Mutations in a nanobody directed at a Chloroflexota DUF4254 protein

The nanobody covers a helical surface of a DUF4254 domain-containing protein from Chloroflexota, where a patch of nonpolar side chains is bordered by charged ones. All structures and binding effects described here are inferred by computation, not observed in experiments.

Target sequence: MAKTPEVVILIDKTTSRYQAEIAEIDKQLQGMADLALQDWLLLEACKDYDTIELDDNIVGKARRKQWKALRDKKRNLEKMLVALQDLRQVAAAPEGEKLRKKFEQELEKYQ

Starting nanobody sequence: EVQLVESGGGLVQAGGSLRLSCVASGIDVDTRSLAWYRQPPGNERDWVATIAGSLLFYADSVKGRFTVSRDNAKNTLYLQMNSLEPEDTATYYCWDMRTDIWGQGTLVTVSS

Backbone model:
């Protein structure tokens, strides 16, 4: 029974952690989308009330900034998942034996 | 069609610096796992550095002296080589992990 290289174990652990981080970001983004829908429905219901300052969207600006930050983080994690898949393929191949130790050493910095 | 074209090689004195470029077409360097390899005269091709996502990997022989980076606007992978030694003399190649495509190489000669 061939022993799984340590670097492959590290790649799979890192992959699982990033997948969990993405799932958490998705929950946060879904929650923000639900609040935005509620805000939109409330605005439609209040169209005849001209006393609400539309420029009070400082909360909207902060929410947009937070939303963009979460999306950017998710995009970066998705790029990292693709990178980990590429490294796994190289490290698992017979030709990758010389690279496994170097990948292992560097990946431990990101644990 | 994926194409990788290296440039920036040349003759440099020991202790000097060079920056190699690998211009890509048919792929987006921002999303690809890319590597630099080198082949010293009369020897086998040897791994130098890898960039994959935000991960950077270097061979022990070049760590601290060489730096890999991307320029997404120019779709170019760079290898900044500092403190060059005669042992760094080689033809340098860039490689795309996904397609297994190599460039044609650029020769670096480091004189003592």
């Amino acid at each position: 029974m061939a022993k799984t290289p340590e670097v492959v174990i590290l790649i799979d652990k890192t992959t699982s952690r990033y997948q969990a981080e993405i799932a958490e970001i998705d929950k946060q983004l879904q929650g923000m989308a639900d609040l935005a829908l509620q805000d939109w429905l409330l605005l439609e219901a209040c169209k005849d009330y001209d006393t609400i300052e539309l420029d009070d969207n400082i909360v909207g600006k902060a929410r947009r900034k937070q939303w963009k930050a979460l999306r950017d983080k998710k995009r970066n994690l998705e790029k990292m998942l693709v990178a980990l898949q590429d490294l796994r393929q190289v490290a698992a191949a017979p030709e990758g034996e010389k690279l496994r130790k170097k990948f292992e050493q560097e990946l431990e910095k990101y644990q | 069609e994926v194409q990788l074209v290296e440039s920036g090689g040349g003759l440099v004195q020991a202790g000097g610096s060079l920056r190699l470029s690998c211009v890509a077409s048919g792929i987006d360097v921002d999303t690809r796992s890319l590597a630099w390899y080198r082949q010293p005269p009369g020897n086998e091709r040897d791994w130098v550095a890898t960039i994959a996502g935000s991960l950077l990997f270097y061979a022990d022989s070049v760590k601290g002296r060489f730096t890999v980076s991307r320029d997404n606007a120019k779709n170019t992978l760079y290898l900044q080589m500092n403190s060059l030694e005669p042992e760094d003399t080689a033809t340098y190649y860039c490689w795309d992990m996904r397609t297994d495509i190599w460039g044609q190489g650029t020769l670096v000669t480091v004189s003592s």

Residues are numbered sequentially along each chain, not by an antibody scheme. In the starting model, CDR2 lies over the target's nonpolar M80, L87, F103 and L107, while CDR1, CDR3 and the framework form salt bridges with its K79, D86, K102 and E106. Each mutant is made from and compared with the reference, meaning the best design so far. A mutation is carried forward only if its mutant becomes the reference.

The first mutant changes R to K at position 98 in CDR3, where the arginine forms a salt bridge with target D86. The predicted effect on binding is neutral. The lysine keeps the charge but finds no lasting partner, which suggests that this bridge contributes little.

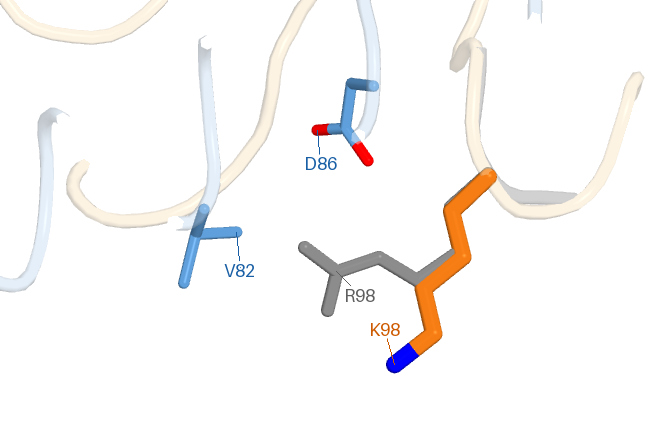
R to K at position 98 beside target V82 and D86, with the old side chain gray, the new one orange and target residues blue. Dashes in these pictures mark polar contacts in a single prediction; the text follows the consensus of the predictions, so the two can differ.

The next mutant combines D to N at position 30, A to M at position 52 and G to A at position 53. Binder D30 pairs with target K79, A52 rests on target A83 and L87, and G53 grazes target M80 and A83. This variant is predicted to bind far worse, and it cannot be placed reliably on the target. Lost charge or crowding could be responsible, but the mutations cannot be judged separately.

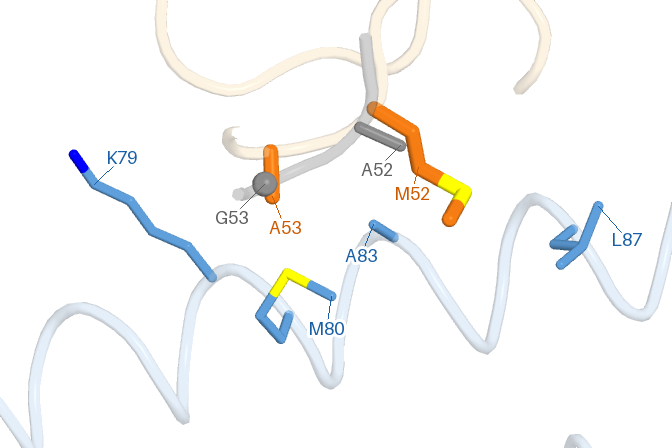
A to M at position 52 and G to A at position 53, with target K79, M80, A83 and L87.

L to I at position 56 alters a CDR2 residue that only brushes target E106. Computed binding is essentially unaltered. Isoleucine makes the same marginal contact, so the branching of this side chain seems unimportant.

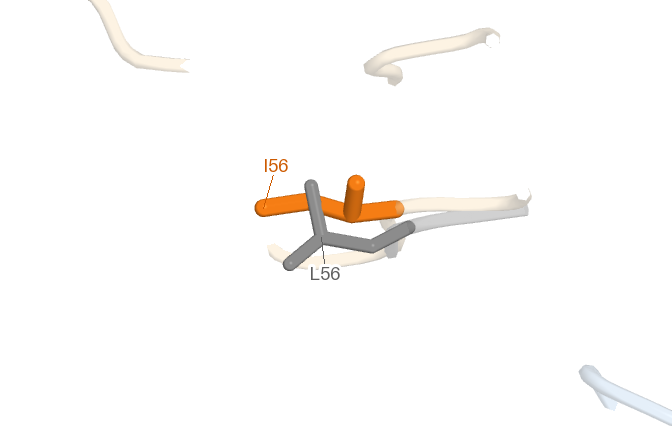
L to I at position 56, with no target residue near enough to draw.

F to E at position 57 replaces a CDR2 ring that lies against target L87, F103, E106 and L107. Predicted binding goes down, and the model settles on no clear arrangement. A carboxylate is probably a poor match for nonpolar neighbors and the like-charged E106.

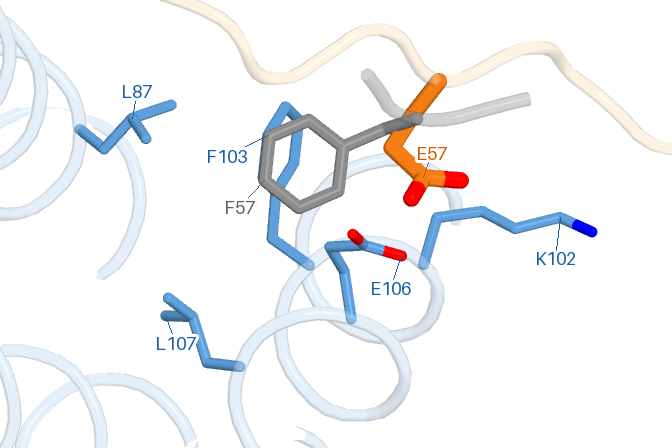
F to E at position 57, with target L87, K102, F103, E106 and L107.

Y to F at position 58 removes the hydroxyl from a CDR2 residue that just reaches target K102. The modelled effect is neutral for binding. Phenylalanine keeps the faint contact, and the hydroxyl appears dispensable.

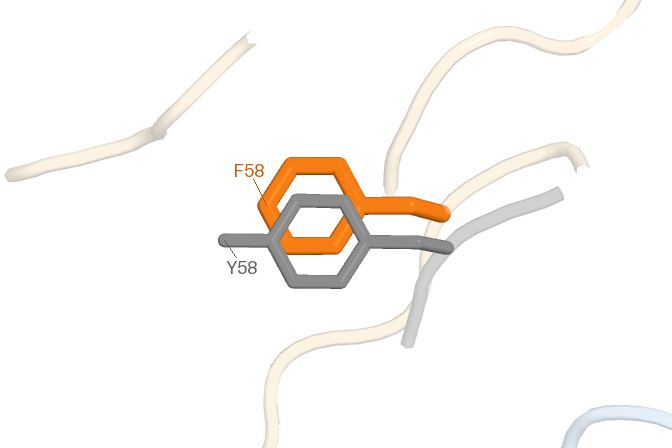
Y to F at position 58, with no target residue in drawing range.

L to F at position 34 enlarges a CDR1 residue that has no stable contact with the target. This variant is expected to bind about as well as the reference. The ring also stays out of the interface, and added packing between binder D30 and target K79 brings no evident benefit.

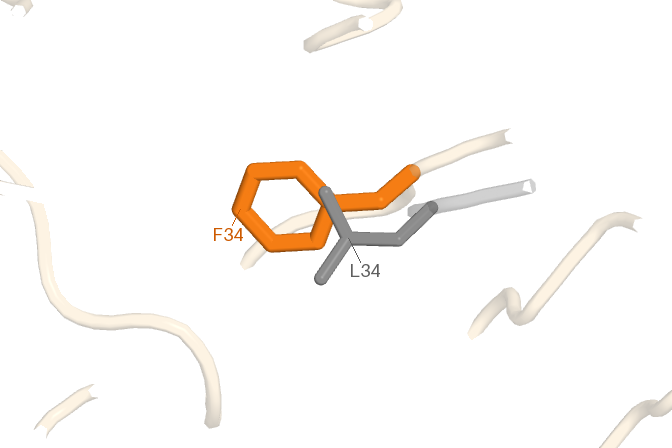
L to F at position 34, with no target residue close enough to show.

L to G at position 55 removes a CDR2 side chain seated on target M80, L107 and Y110. The computation gives much weaker binding and no dependable structure for the complex. Glycine probably leaves this nonpolar patch uncovered and may also loosen the loop.

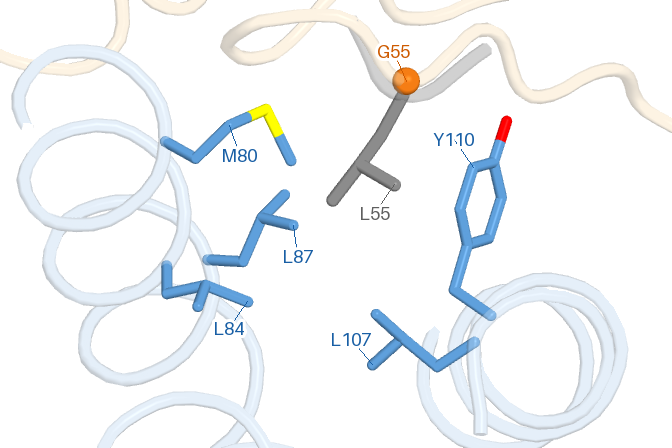
L to G at position 55, overlaid on the reference pose, with target M80, L84, L87, L107 and Y110.

F to Y at position 57 adds a hydroxyl to the ring that meets target L87, F103, E106 and L107. With this mutation, predicted binding falls sharply, and the binder's placement becomes uncertain. The site may offer the hydroxyl neither room nor a hydrogen-bond partner.

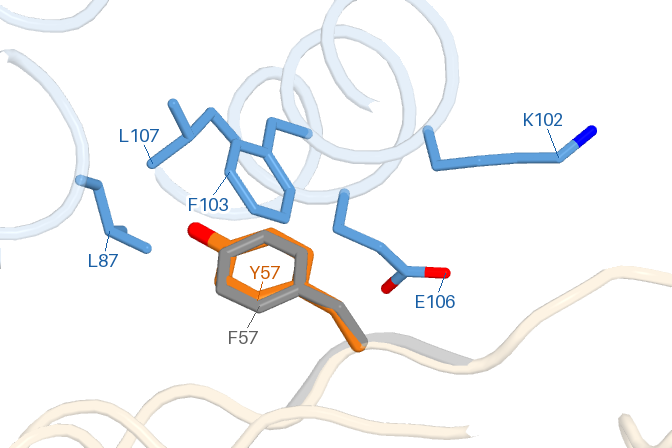
F to Y at position 57, overlaid on the reference pose, with target L87, K102, F103, E106 and L107.

F to H at position 57 exchanges the same phenylalanine, with the same target neighbors, for a smaller polar ring. The predicted effect is strongly unfavorable for binding, and no new contacts can be assigned with confidence. Together with glutamate and tyrosine, histidine suggests that this site needs a nonpolar side chain and that an aromatic ring alone is insufficient.

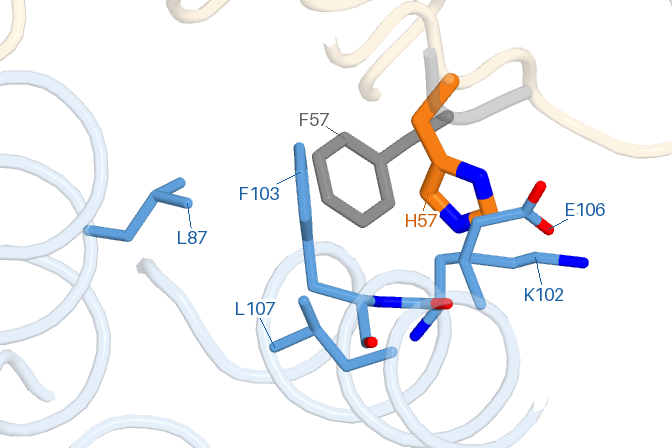
F to H at position 57, with target L87, K102, F103, E106 and L107.

T to P at position 31 changes a CDR1 residue in glancing contact with target V82. This variant is modelled to bind worse and has no well-defined position on the target. So light a contact does not explain the loss, although proline may distort the loop backbone.

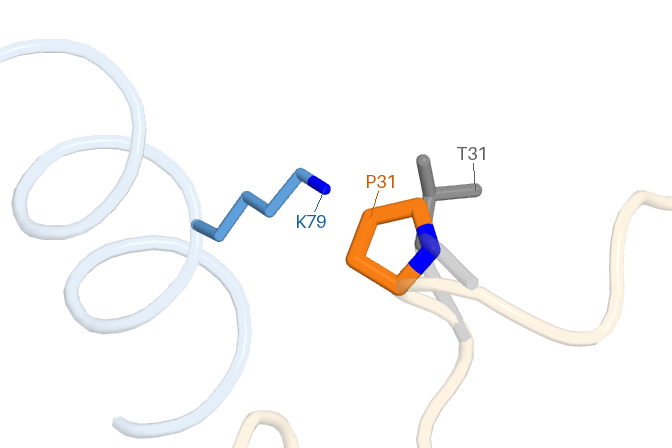
T to P at position 31, with target K79.

L to F at position 55 puts a ring in place of the leucine on target M80, L107 and Y110. Computed binding is tighter, and this mutant becomes the reference. F55 retains those contacts and reaches target L84 and L87, while binder S54 settles against target M80. The larger nonpolar side chain probably fills the patch more completely, in keeping with the loss predicted for glycine.

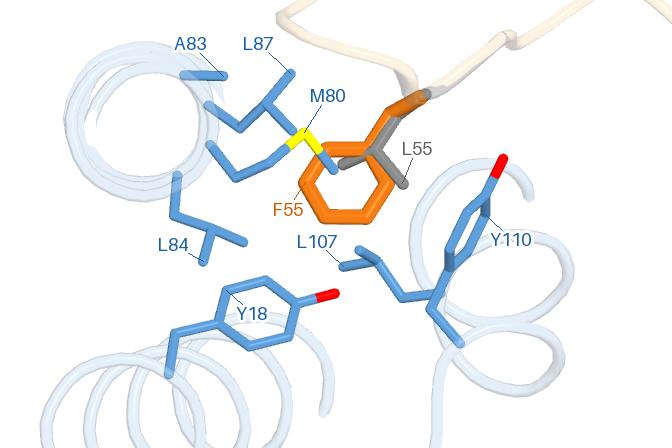
L to F at position 55, with target Y18, M80, A83, L84, L87, L107 and Y110.

Y to F at position 58 is now made with F55 in place, the tyrosine still only skimming target K102. Predicted binding stays put. F58 has no persistent contact, and binder M97 leaves target L87 at no apparent cost, so both contacts seem minor.

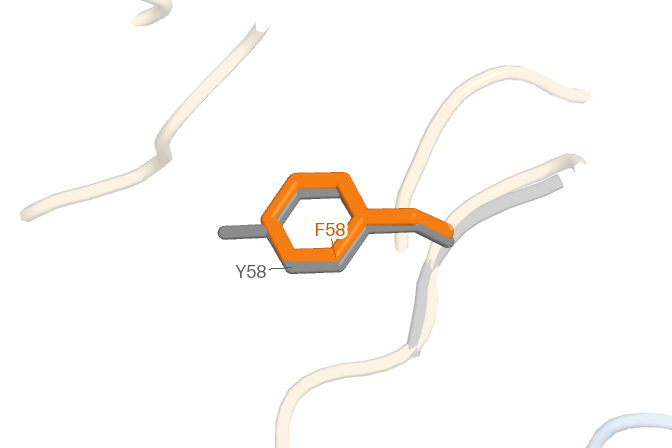
Y to F at position 58, with no target residue near enough to appear.

S to P at position 54 replaces a CDR2 serine that leans on target M80 and hydrogen-bonds through its backbone to target Y110. The computed effect is strongly unfavorable for binding. Proline keeps the M80 contact but loses the hydrogen bond. Binder F55 gains target A83, whereas binder F57 and M97 lose target L107 and L87, respectively. Proline's rigid ring and missing amide hydrogen probably change how the loop sits.

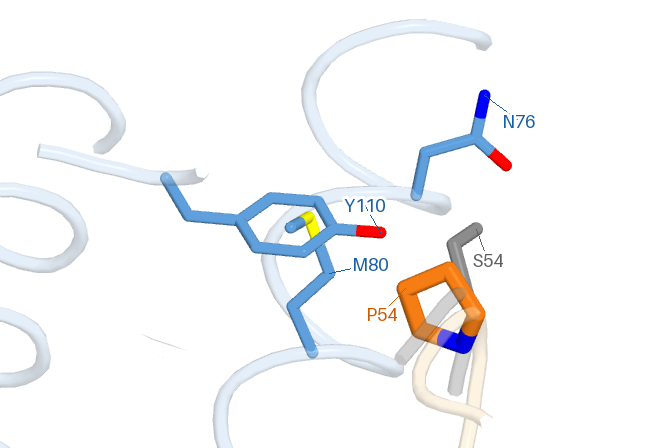
S to P at position 54, with target N76, M80 and Y110.

Another mutant combines G to Y at position 53, S to Q at position 54 and F to M at position 57. In the reference, G53 grazes target M80 and A83, S54 meets target M80 and Y110, and F57 covers target L87, F103, E106 and L107. This variant is predicted to bind better and becomes the reference, with all three mutations joining F55.

Binder Y53 and Q54 both hydrogen-bond to target N76 and rest on M80, and Y53 also lies along target N76 and K79. M57 contacts target L87, L99, K102, F103 and E106. In the framework, D46 forms a salt bridge with target K98 and W47 packs against that lysine, while K63 is no longer near the like-charged target K109. Binder D30 loses its bridge to target K79. Wider coverage and a flexible, still nonpolar residue at position 57 may explain the gain, but no single mutation can be credited.

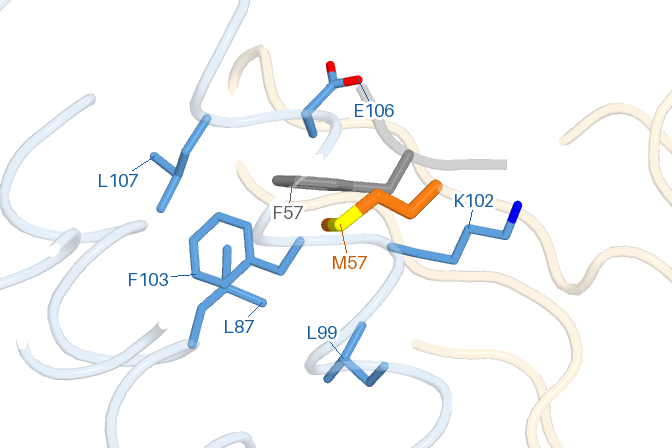
F to M at position 57, with target L87, L99, K102, F103, E106 and L107.

The following mutant changes Y to A at position 53, Q to P at position 54 and F to L at position 55. Between them, Y53 and Q54 engage target N76, K79 and M80, while F55 spans target M80, A83, L84, L87, F103, E106, L107 and Y110. The computed result is much weaker binding, without a trustworthy model of the complex. Reduced packing and a proline at position 54 fit the earlier results as causes, though their shares are unknown.

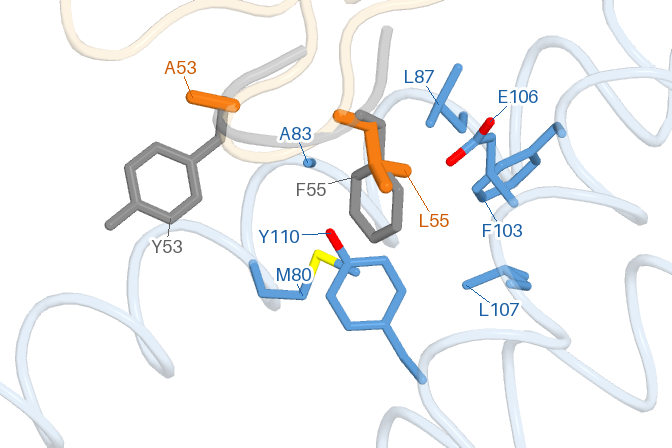
F to L at position 55 and Y to A at position 53, with target M80, A83, L87, F103, E106, L107 and Y110.

S to Y at position 33 replaces a CDR1 serine that touches and hydrogen-bonds to target D86. Predicted binding goes up, and this mutant becomes the reference. Y33 stays against D86, with a backbone hydrogen bond, and extends onto target L87, V90 and F103. Binder D30 regains its bridge to target K79, and T31 now rests on target K79 and V82. Binder D46 and W47 release target K98, and A52 leaves target L87. The ring probably covers nonpolar surface that serine cannot reach.

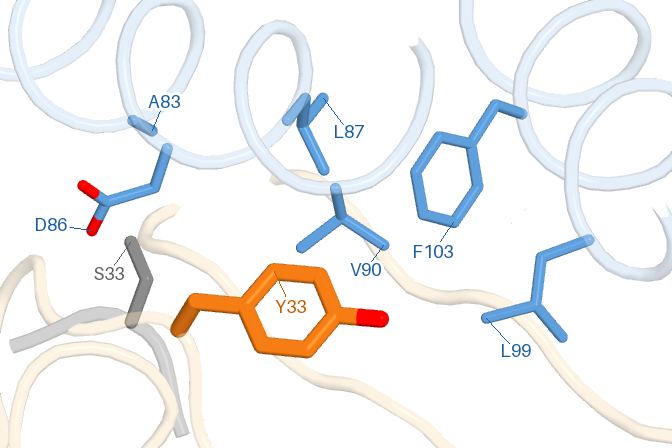
S to Y at position 33, with target A83, D86, L87, V90, L99 and F103.

This mutant is the best design overall. It carries Y33, Y53, Q54, F55 and M57, has a confidently modelled interface, and is predicted to bind far better than the starting nanobody.

Final sequence: EVQLVESGGGLVQAGGSLRLSCVASGIDVDTRYLAWYRQPPGNERDWVATIAYQFLMYADSVKGRFTVSRDNAKNTLYLQMNSLEPEDTATYYCWDMRTDIWGQGTLVTVSS

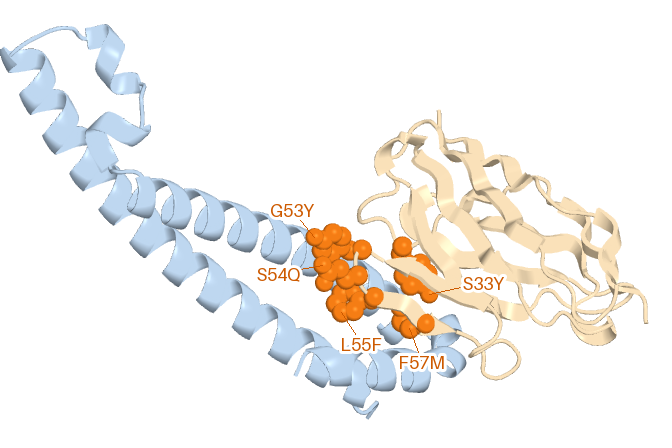
The whole final complex, with the target pale blue, the binder pale orange and side chains that differ from the start as orange spheres.

Against this target, the predictions favor broad coverage of the nonpolar helical surface by CDR2 and CDR1. The clearest evidence is for large rings at binder positions 55 and 33: phenylalanine against target M80, L84, L87, L107 and Y110, and tyrosine against target D86, L87, V90 and F103. Position 57 suits a nonpolar residue such as phenylalanine or methionine. Binder Y53 and Q54 add hydrogen bonds to target N76, though they are supported only as a set with M57. Salt bridges from binder D30, D60 and R98 line the rim, and conservative mutations at positions 34, 56, 58 and 98 make little predicted difference. The predictions argue against glutamate, histidine or tyrosine at position 57, removal of the side chain at position 55, and proline at position 31 or 54.